Q: The target is sarcosine oxidase subunit gamma from Alphaproteobacteria: MASLTPTTALGGTIPFDETIGGNRIREVSDAAMASLAMLKGQGAAFKKAAASRLGELPAPGHAVGHAAGHGEGGNHASTIWMGPDQYLVEGIDAATLAATFGASAAITDQSDAWVRFDVTGGDVVAMLERLSGADTRRMQAGSATRTAIHHMHCVIVCRAGGTDFTILGPRSSAASLHDALMAAATSL

The starting minibinder is: DRDYENHMYFLQSKATGAFYLLRFDEEEDEFIVYDQYGEEPDEELKQAVVDAFLNGDYIEYGVSQ

The predicted pose of the binder on its target:
Amino acid sequence: MASLTPTTALGGTIPFDETIGGNRIREVSDAAMASLAMLKGQGAAFKKAAASRLGELPAPGHAVGHAAGHGEGGNHASTIWMGPDQYLVEGIDAATLAATFGASAAITDQSDAWVRFDVTGGDVVAMLERLSGADTRRMQAGSATRTAIHHMHCVIVCRAGGTDFTILGPRSSAASLHDALMAAATSL
Amino acid sequence: DRDYENHMYFLQSKATGAFYLLRFDEEEDEFIVYDQYGEEPDEELKQAVVDAFLNGDYIEYGVSQ
Repeated sequence: MASLTPTTALGGTIPFDETIGGNRIREVSDAAMASLAMLKGQGAAFKKAAASRLGELPAPGHAVGHAAGHGEGGNHASTIWMGPDQYLVEGIDAATLAATFGASAAITDQSDAWVRFDVTGGDVVAMLERLSGADTRRMQAGSATRTAIHHMHCVIVCRAGGTDFTILGPRSSAASLHDALMAAATSL
Repeated sequence: DRDYENHMYFLQSKATGAFYLLRFDEEEDEFIVYDQYGEEPDEELKQAVVDAFLNGDYIEYGVSQ
């Protein structure tokens, strides 16, 4: 049986990383991602587990960072509010979360469900306004919102107001999302 | 079938184009609604979103388990 070489969401062996005008578009391909859903009747156990591994959980419409991530080398690790009792955790693998939360949560490895692009630069808000009706101009660090980009369900997380954003989209649509980001950046 | 009690929905109003998150709270027998920014709509808007959901009058962008 032939071995498969790991590839990025865009199908390369190294992540995409290019600057177009004043905006850098960087594919992040090595972040663990897992969904974390609190199970019915398990609130006390869930909160205890979260306090031990994640710390503070995000309020609606927000993401928070956590020190428990696999973060040597400056990785952004975070927990993103995805809806009532539902979170997306970056930077901690599903097996570790399952061991921590036990029967208090449903946990699904989503490392292969998402593509992540980090977009940074002085014109990022102008770029994103071409792609999404989300009010990225007013987002502050820790704001996280769901939106559509060319009919793709995406999450936009603000890492620094005006300049640093993470875009999460469906991994199966990675090329389409990349093309949309490139077109928007080029059209500025 | 009440499959919606195990799911959260990200949906777009056909009337306004606005996005909402919707989930059913089985214990309280009511829907929980947030806008895309995590803010709760007022009761009139919440009811309009719930009515659109129950009538299938929306664009759905996915269901999480």

A: Every structure and outcome here is computed, and none rests on a binding measurement.

Q: The first round makes Met8→Leu + Glu27→Asp in the binder. Met8, on the first strand, rests against target Met82 and Gly83, and loop residue Glu27 against target Lys40. What happens?

A: It is a predicted gain, and this becomes the current lead. Leu8 keeps only Gly83, while Asp27 still meets Lys40. The shorter side chains may fit more neatly, but neither can be credited alone.

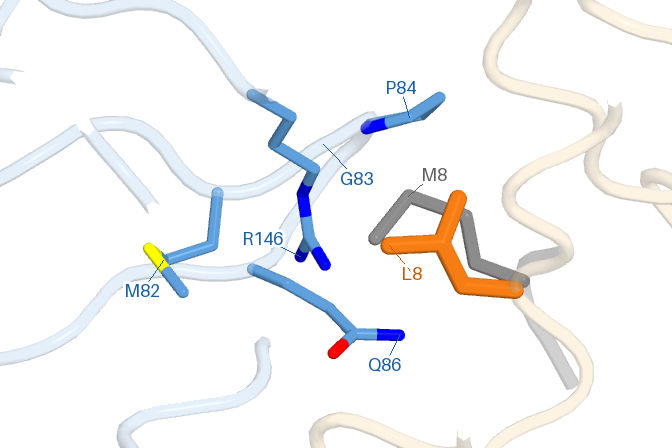
Met8→Leu, with the old side chain gray, the new one orange, and target Met82, Gly83 and their neighbors blue. In every panel, a dashed line is a polar contact in that particular model; a bond that most other predictions lack is treated as absent in the text.

Q: What about Phe10→Leu + Leu21→Val? Both sit on strands, Phe10 against target Arg146, Thr147 and His153, and Leu21 against target Trp81 and Arg146.

A: The ranking hardly moves, so the lead stays. Leu10 retains only Arg146, and Val21 just grazes the target. New contacts from binder Leu8, Phe19 and Gln36 may compensate.

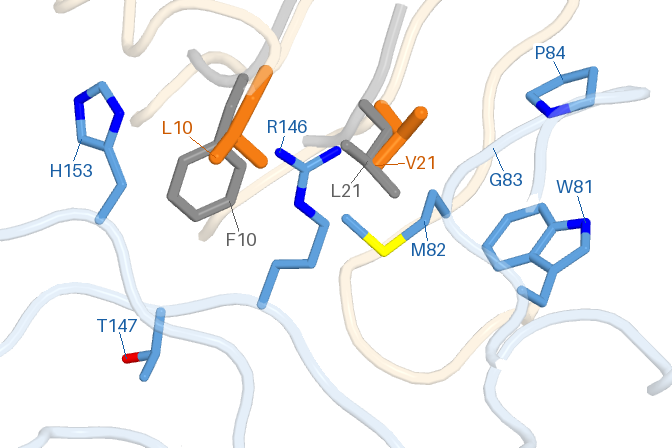
Leu21→Val + Phe10→Leu near target Trp81, Arg146, Thr147 and His153.

Q: And Tyr4→His + Phe19→Tyr? Tyr4, in the first helix, has no stable contact, while Phe19, on the second strand, touches target Ala148.

A: This ranks worse and is dropped. His4 makes no lasting contact, Tyr19 still touches Ala148, and binder Asn6 adds a backbone hydrogen bond to target Gln86. These contacts do not explain the loss.

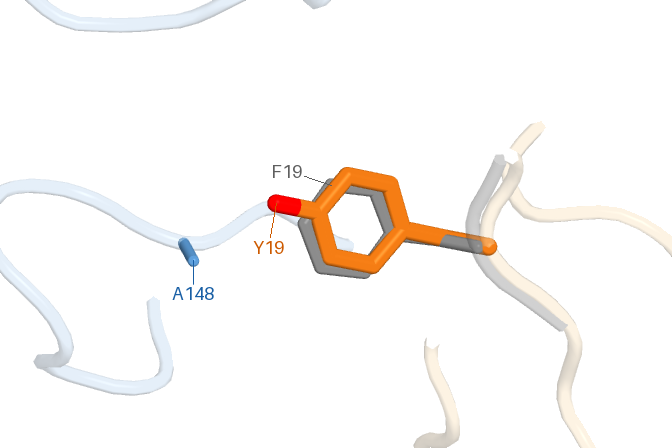
Phe19→Tyr beside target Ala148.

Q: In a binder loop, Gly62 hydrogen-bonds through its backbone to target His153. How does Gly62→Pro fare?

A: It ranks better and joins the lead. The bond persists, and binder Val63 now lies against His153. Proline restricts the backbone, so it probably steadies the loop in a useful shape.

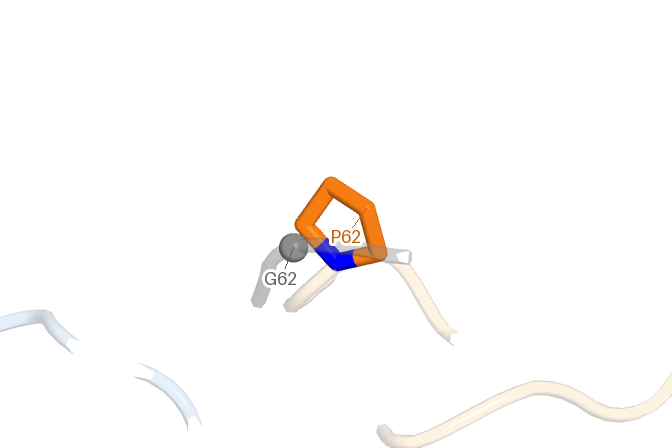
Gly62→Pro, with no target residue close enough to be drawn.

Q: Binder Arg23, on the second strand, leans on target Pro84 and hydrogen-bonds to its backbone. What does Arg23→Tyr do?

A: It brings a predicted loss, so Arg23 stays. Tyr23 touches Pro84 without the hydrogen bond. Binder Gln36 and Tyr37 also rearrange around target Asp135, giving up contacts with target Arg146 and Thr145. Either effect could be the cost.

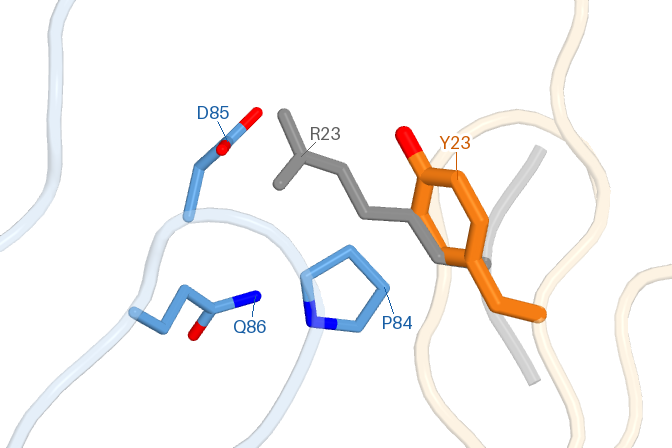
Arg23→Tyr near target Pro84, Asp85 and Gln86.

Q: Next is Pro62→Val + Gln65→Arg. Pro62 holds the backbone bond to target His153, and Gln65 brushes target Ser35, Gln86 and Gln110. The result?

A: A large predicted loss, and both are discarded. Val62 loses the bond, and Arg65 only skims Ser35. Valine may disfavor a loop shape open to glycine and proline, though the arginine could contribute.

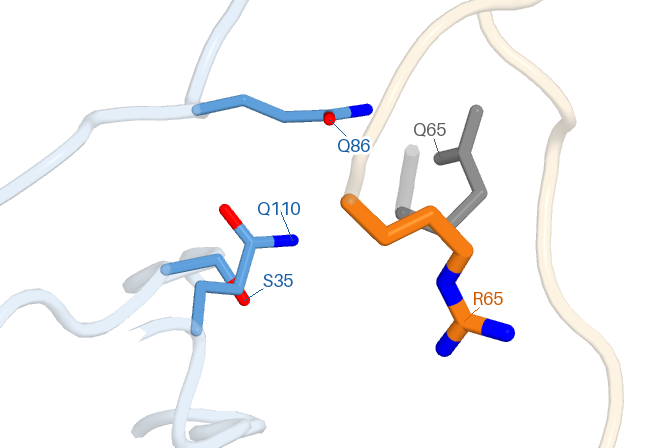
Gln65→Arg near target Ser35, Gln86 and Gln110.

Q: How about Leu11→Val + Arg23→Phe + Tyr37→Met + Ser64→Ile? Strand residue Leu11 has no regular partner, and Arg23 bonds to target Pro84. In the loops, Tyr37 bonds to target Asp135's backbone and touches target Thr145, while Ser64 grazes target Gln86 and Gln110.

A: Together they rank better, and all four enter the lead. Ile64 settles against target Trp114 and Pro170, and binder Gln36 gains a hydrogen bond to target Thr147. Phe23 rests on Pro84, Met37 merely brushes target Pro60 and Gly61, and Val11 stays uninvolved. Covering the nonpolar patch with Ile64 is a plausible reason, but it is not isolated.

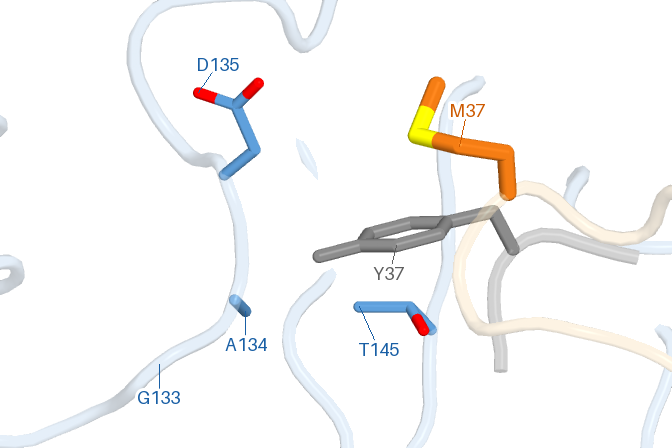
Tyr37→Met near target Gly133, Ala134, Asp135 and Thr145.

Q: Then comes Leu8→Met + Phe10→Lys + Phe23→Leu + Ile64→Lys. On the target, Leu8 now lightly touches the region around Gly83, Phe10 covers Arg146, Thr147 and His153, Phe23 meets Pro84, and Ile64 meets Trp114 and Pro170. What follows?

A: The variant ranks far worse and is set aside. It cannot be placed reliably on the target, so its contacts are unknown. Charged lysines at two hydrophobic positions, one beside positive Arg146, are likely culprits.

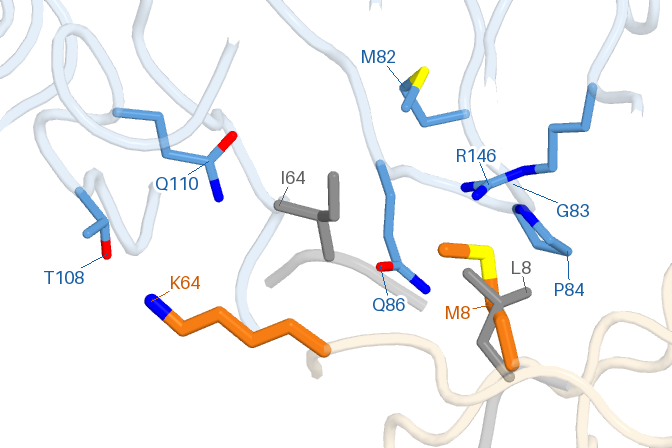
Ile64→Lys + Leu8→Met overlaid on the earlier design's pose, near target Met82, Gly83, Gln110 and Arg146.

Q: Binder Asp29, on the third strand, has no consistent target contact. Does Asp29→Lys matter?

A: The prediction is essentially unchanged, and Asp29 stays. Lys29 finds no partner either, which probably explains why the charge reversal is tolerated.

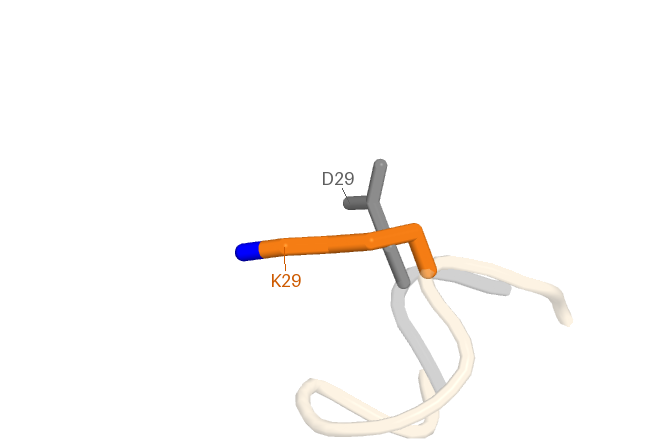
Asp29→Lys, with no target residue near enough to show.

Q: What of Phe10→Met + Tyr34→Phe + Met37→Glu + Tyr61→Gln? On the target, Phe10 meets Arg146, Thr147 and His153; Tyr34 meets Pro60, Trp81 and Pro84; Met37 skims Pro60 and Gly61; and Tyr61 meets Ala148, His151 and His153.

A: The predicted loss is large, and the lead stands. No dependable binding arrangement emerges. Removing the rings at binder positions 10 and 61 may strip away important packing, although the four effects cannot be separated.

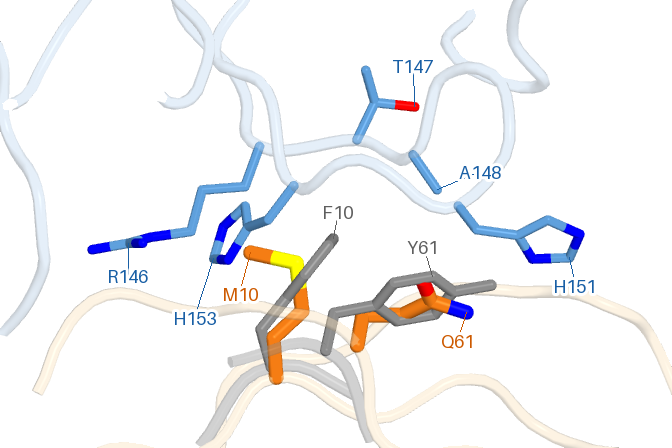
Phe10→Met + Tyr61→Gln overlaid on the earlier design's pose, near target Arg146, Ala148, His151 and His153.

Q: And Tyr34→Leu + Ile64→Val? Tyr34 reaches from the third strand to target Pro60, Trp81 and Pro84, and Ile64 covers target Trp114 and Pro170.

A: This ranks far worse and is not kept. The binder's placement is again uncertain. Both replacements are hydrophobic but smaller, suggesting that at least one of these tryptophan and proline patches needs a particular size or shape.

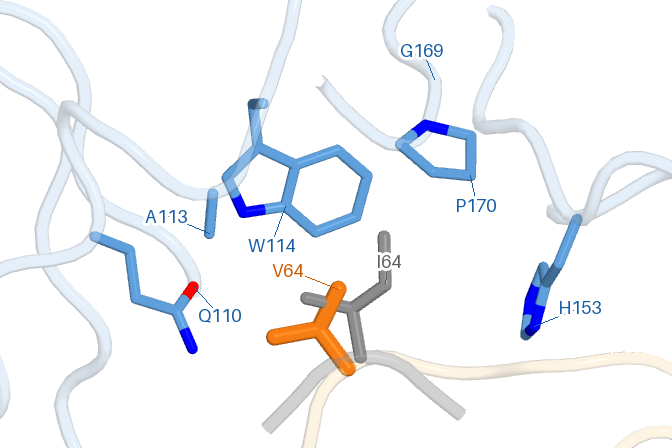
Ile64→Val overlaid on the earlier design's pose, near target Trp114, His153 and Pro170.

Q: In Phe19→Glu + Val63→Ile, the old residues touch target Ala148 and His153, respectively. How does it compare?

A: It gives a predicted gain and becomes the current lead. Glu19 lies against target Thr147, hydrogen-bonding to it and to Ala148's backbone. Ile63 keeps His153, while binder Gln36 loses its bonds to target Arg146 and Thr147. A carboxylate may suit these polar groups better than a ring does, though Ile63 could also help.

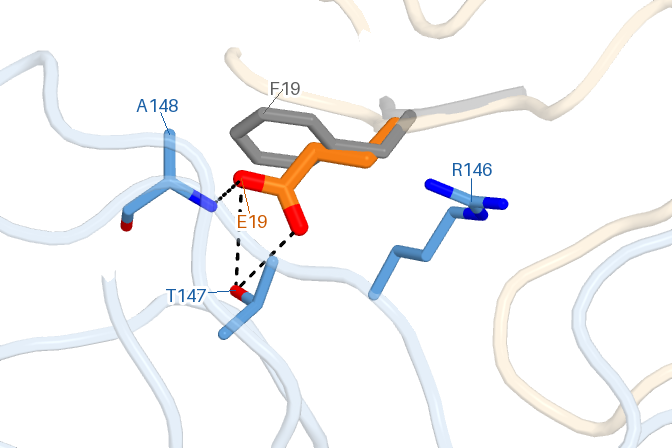
Phe19→Glu near target Arg146, Thr147 and Ala148.

Q: What comes of Phe10→Leu + Glu19→Phe + Leu45→Glu + Ile64→Asn? On the target, Phe10 touches Arg146, Thr147 and His153, Glu19 bonds to Thr147 and Ala148, and Ile64 covers Trp114 and Pro170. Leu45, in the second helix, has no stable contact.

A: A predicted loss leaves the lead as it is. Leu10 keeps the same partners, and Glu45 has none. Phe19 touches target Gly133, Thr147 and Ala148 without hydrogen bonds, and Asn64 disengages. The losses at 19 and 64 probably outweigh new contacts from binder Gln36, Met37 and Ile63.

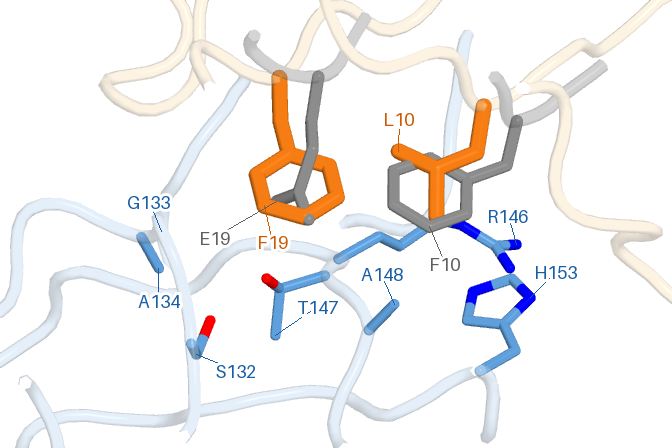
Glu19→Phe + Phe10→Leu near target Gly133, Arg146, Thr147, Ala148 and His153.

Q: Binder Phe23 rests on target Pro84. What about Phe23→Tyr?

A: It ranks about level, so Phe23 remains. Tyr23 keeps that contact, and binder Leu8 picks up target Gln86. The hydroxyl appears to add little.

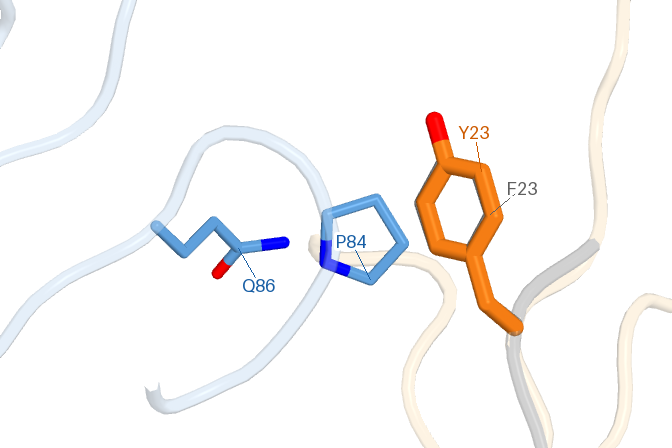
Phe23→Tyr beside target Pro84 and Gln86.

Q: Binder loop residue Tyr61 lies against target Ala148, His151 and His153. How does Tyr61→Phe do?

A: There is no real difference, and Tyr61 is retained. Phe61 has the same partners, suggesting that the ring does the work.

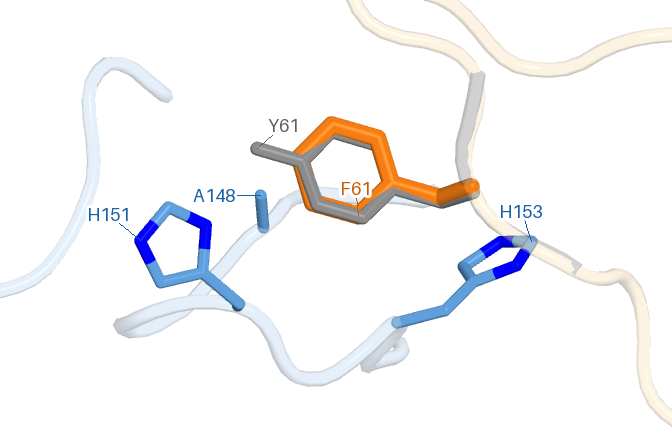
Tyr61→Phe near target Ala148, His151 and His153.

Q: Binder Glu5, in the first helix, lacks a lasting target contact. What does Glu5→Leu bring?

A: Neither a predicted gain nor a loss, so it is not adopted. Leu5 grazes target Gln86, while binder Tyr4 gains a backbone hydrogen bond to Gln86 and touches target Ala106. These additions seem to count for little.

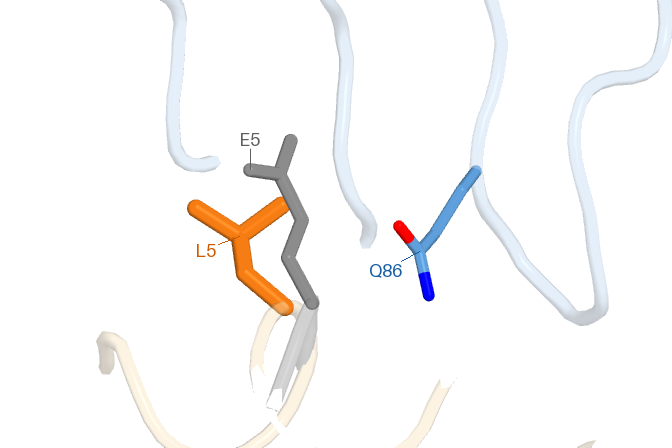
Glu5→Leu near target Gln86.

Q: And Glu5→Ala, at the same unengaged position?

A: The ranking holds steady, and Glu5 stays. Ala5 has no stable contact either, so this side chain probably matters little to the interface.

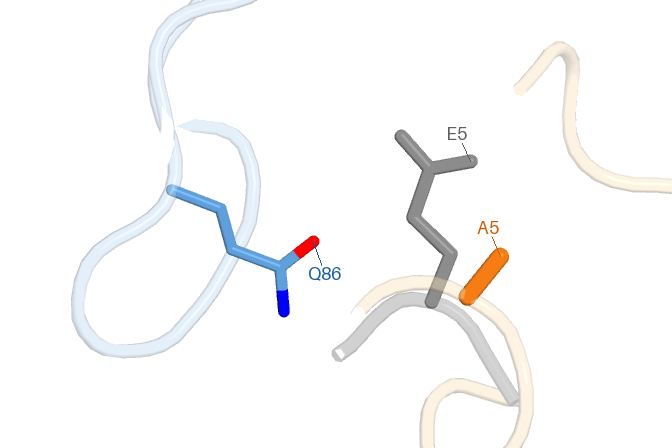
Glu5→Ala near target Gln86.

Q: Which design ranks best overall?

A: The lead formed by Phe19→Glu + Val63→Ile, which also carries Met8→Leu + Leu11→Val + Arg23→Phe + Glu27→Asp + Tyr37→Met + Gly62→Pro + Ser64→Ile. It ranks far better than the start, with a confidently predicted interface: DRDYENHLYFVQSKATGAEYLLFFDEDEDEFIVYDQMGEEPDEELKQAVVDAFLNGDYIEYPIIQ

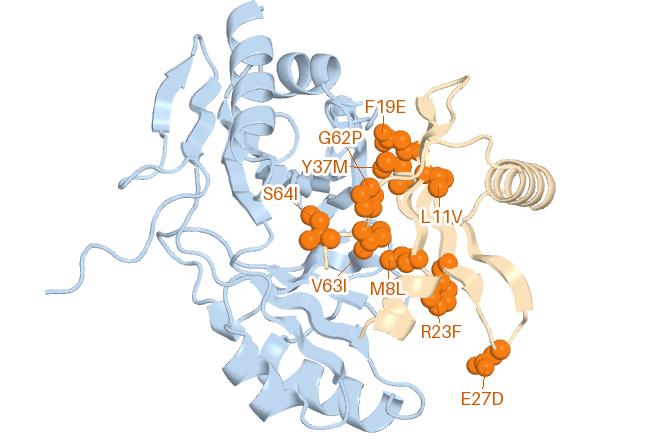
The whole final complex, with the target pale blue, the binder pale orange, and side chains that differ from the start as orange spheres.

Q: What does this target want from a binder?

A: The predictions favor substantial hydrophobic or aromatic side chains at several patches: binder Tyr34 on target Pro60, Trp81 and Pro84; Ile64 on target Trp114 and Pro170; Phe10 on target Arg146, Thr147 and His153; and tyrosine or phenylalanine at 61 on target Ala148, His151 and His153. Binder Leu8, Leu21, Ile63 and a ring at 23 complete the packing, and leucine appears tolerable at 10.

They also favor polar partners: binder Glu19 for target Thr147 and Ala148, Asp27 in a salt bridge with target Lys40, and backbone hydrogen bonds from Gln36 to target Thr145 and from a rigid Pro62 to target His153.

They disfavor designs with lysine at binder position 10, leucine at 34, glutamine at 61, valine at 62, or valine, asparagine or lysine at 64, although each appears only alongside other substitutions. The changes at binder positions 5 and 29 offer no predicted benefit.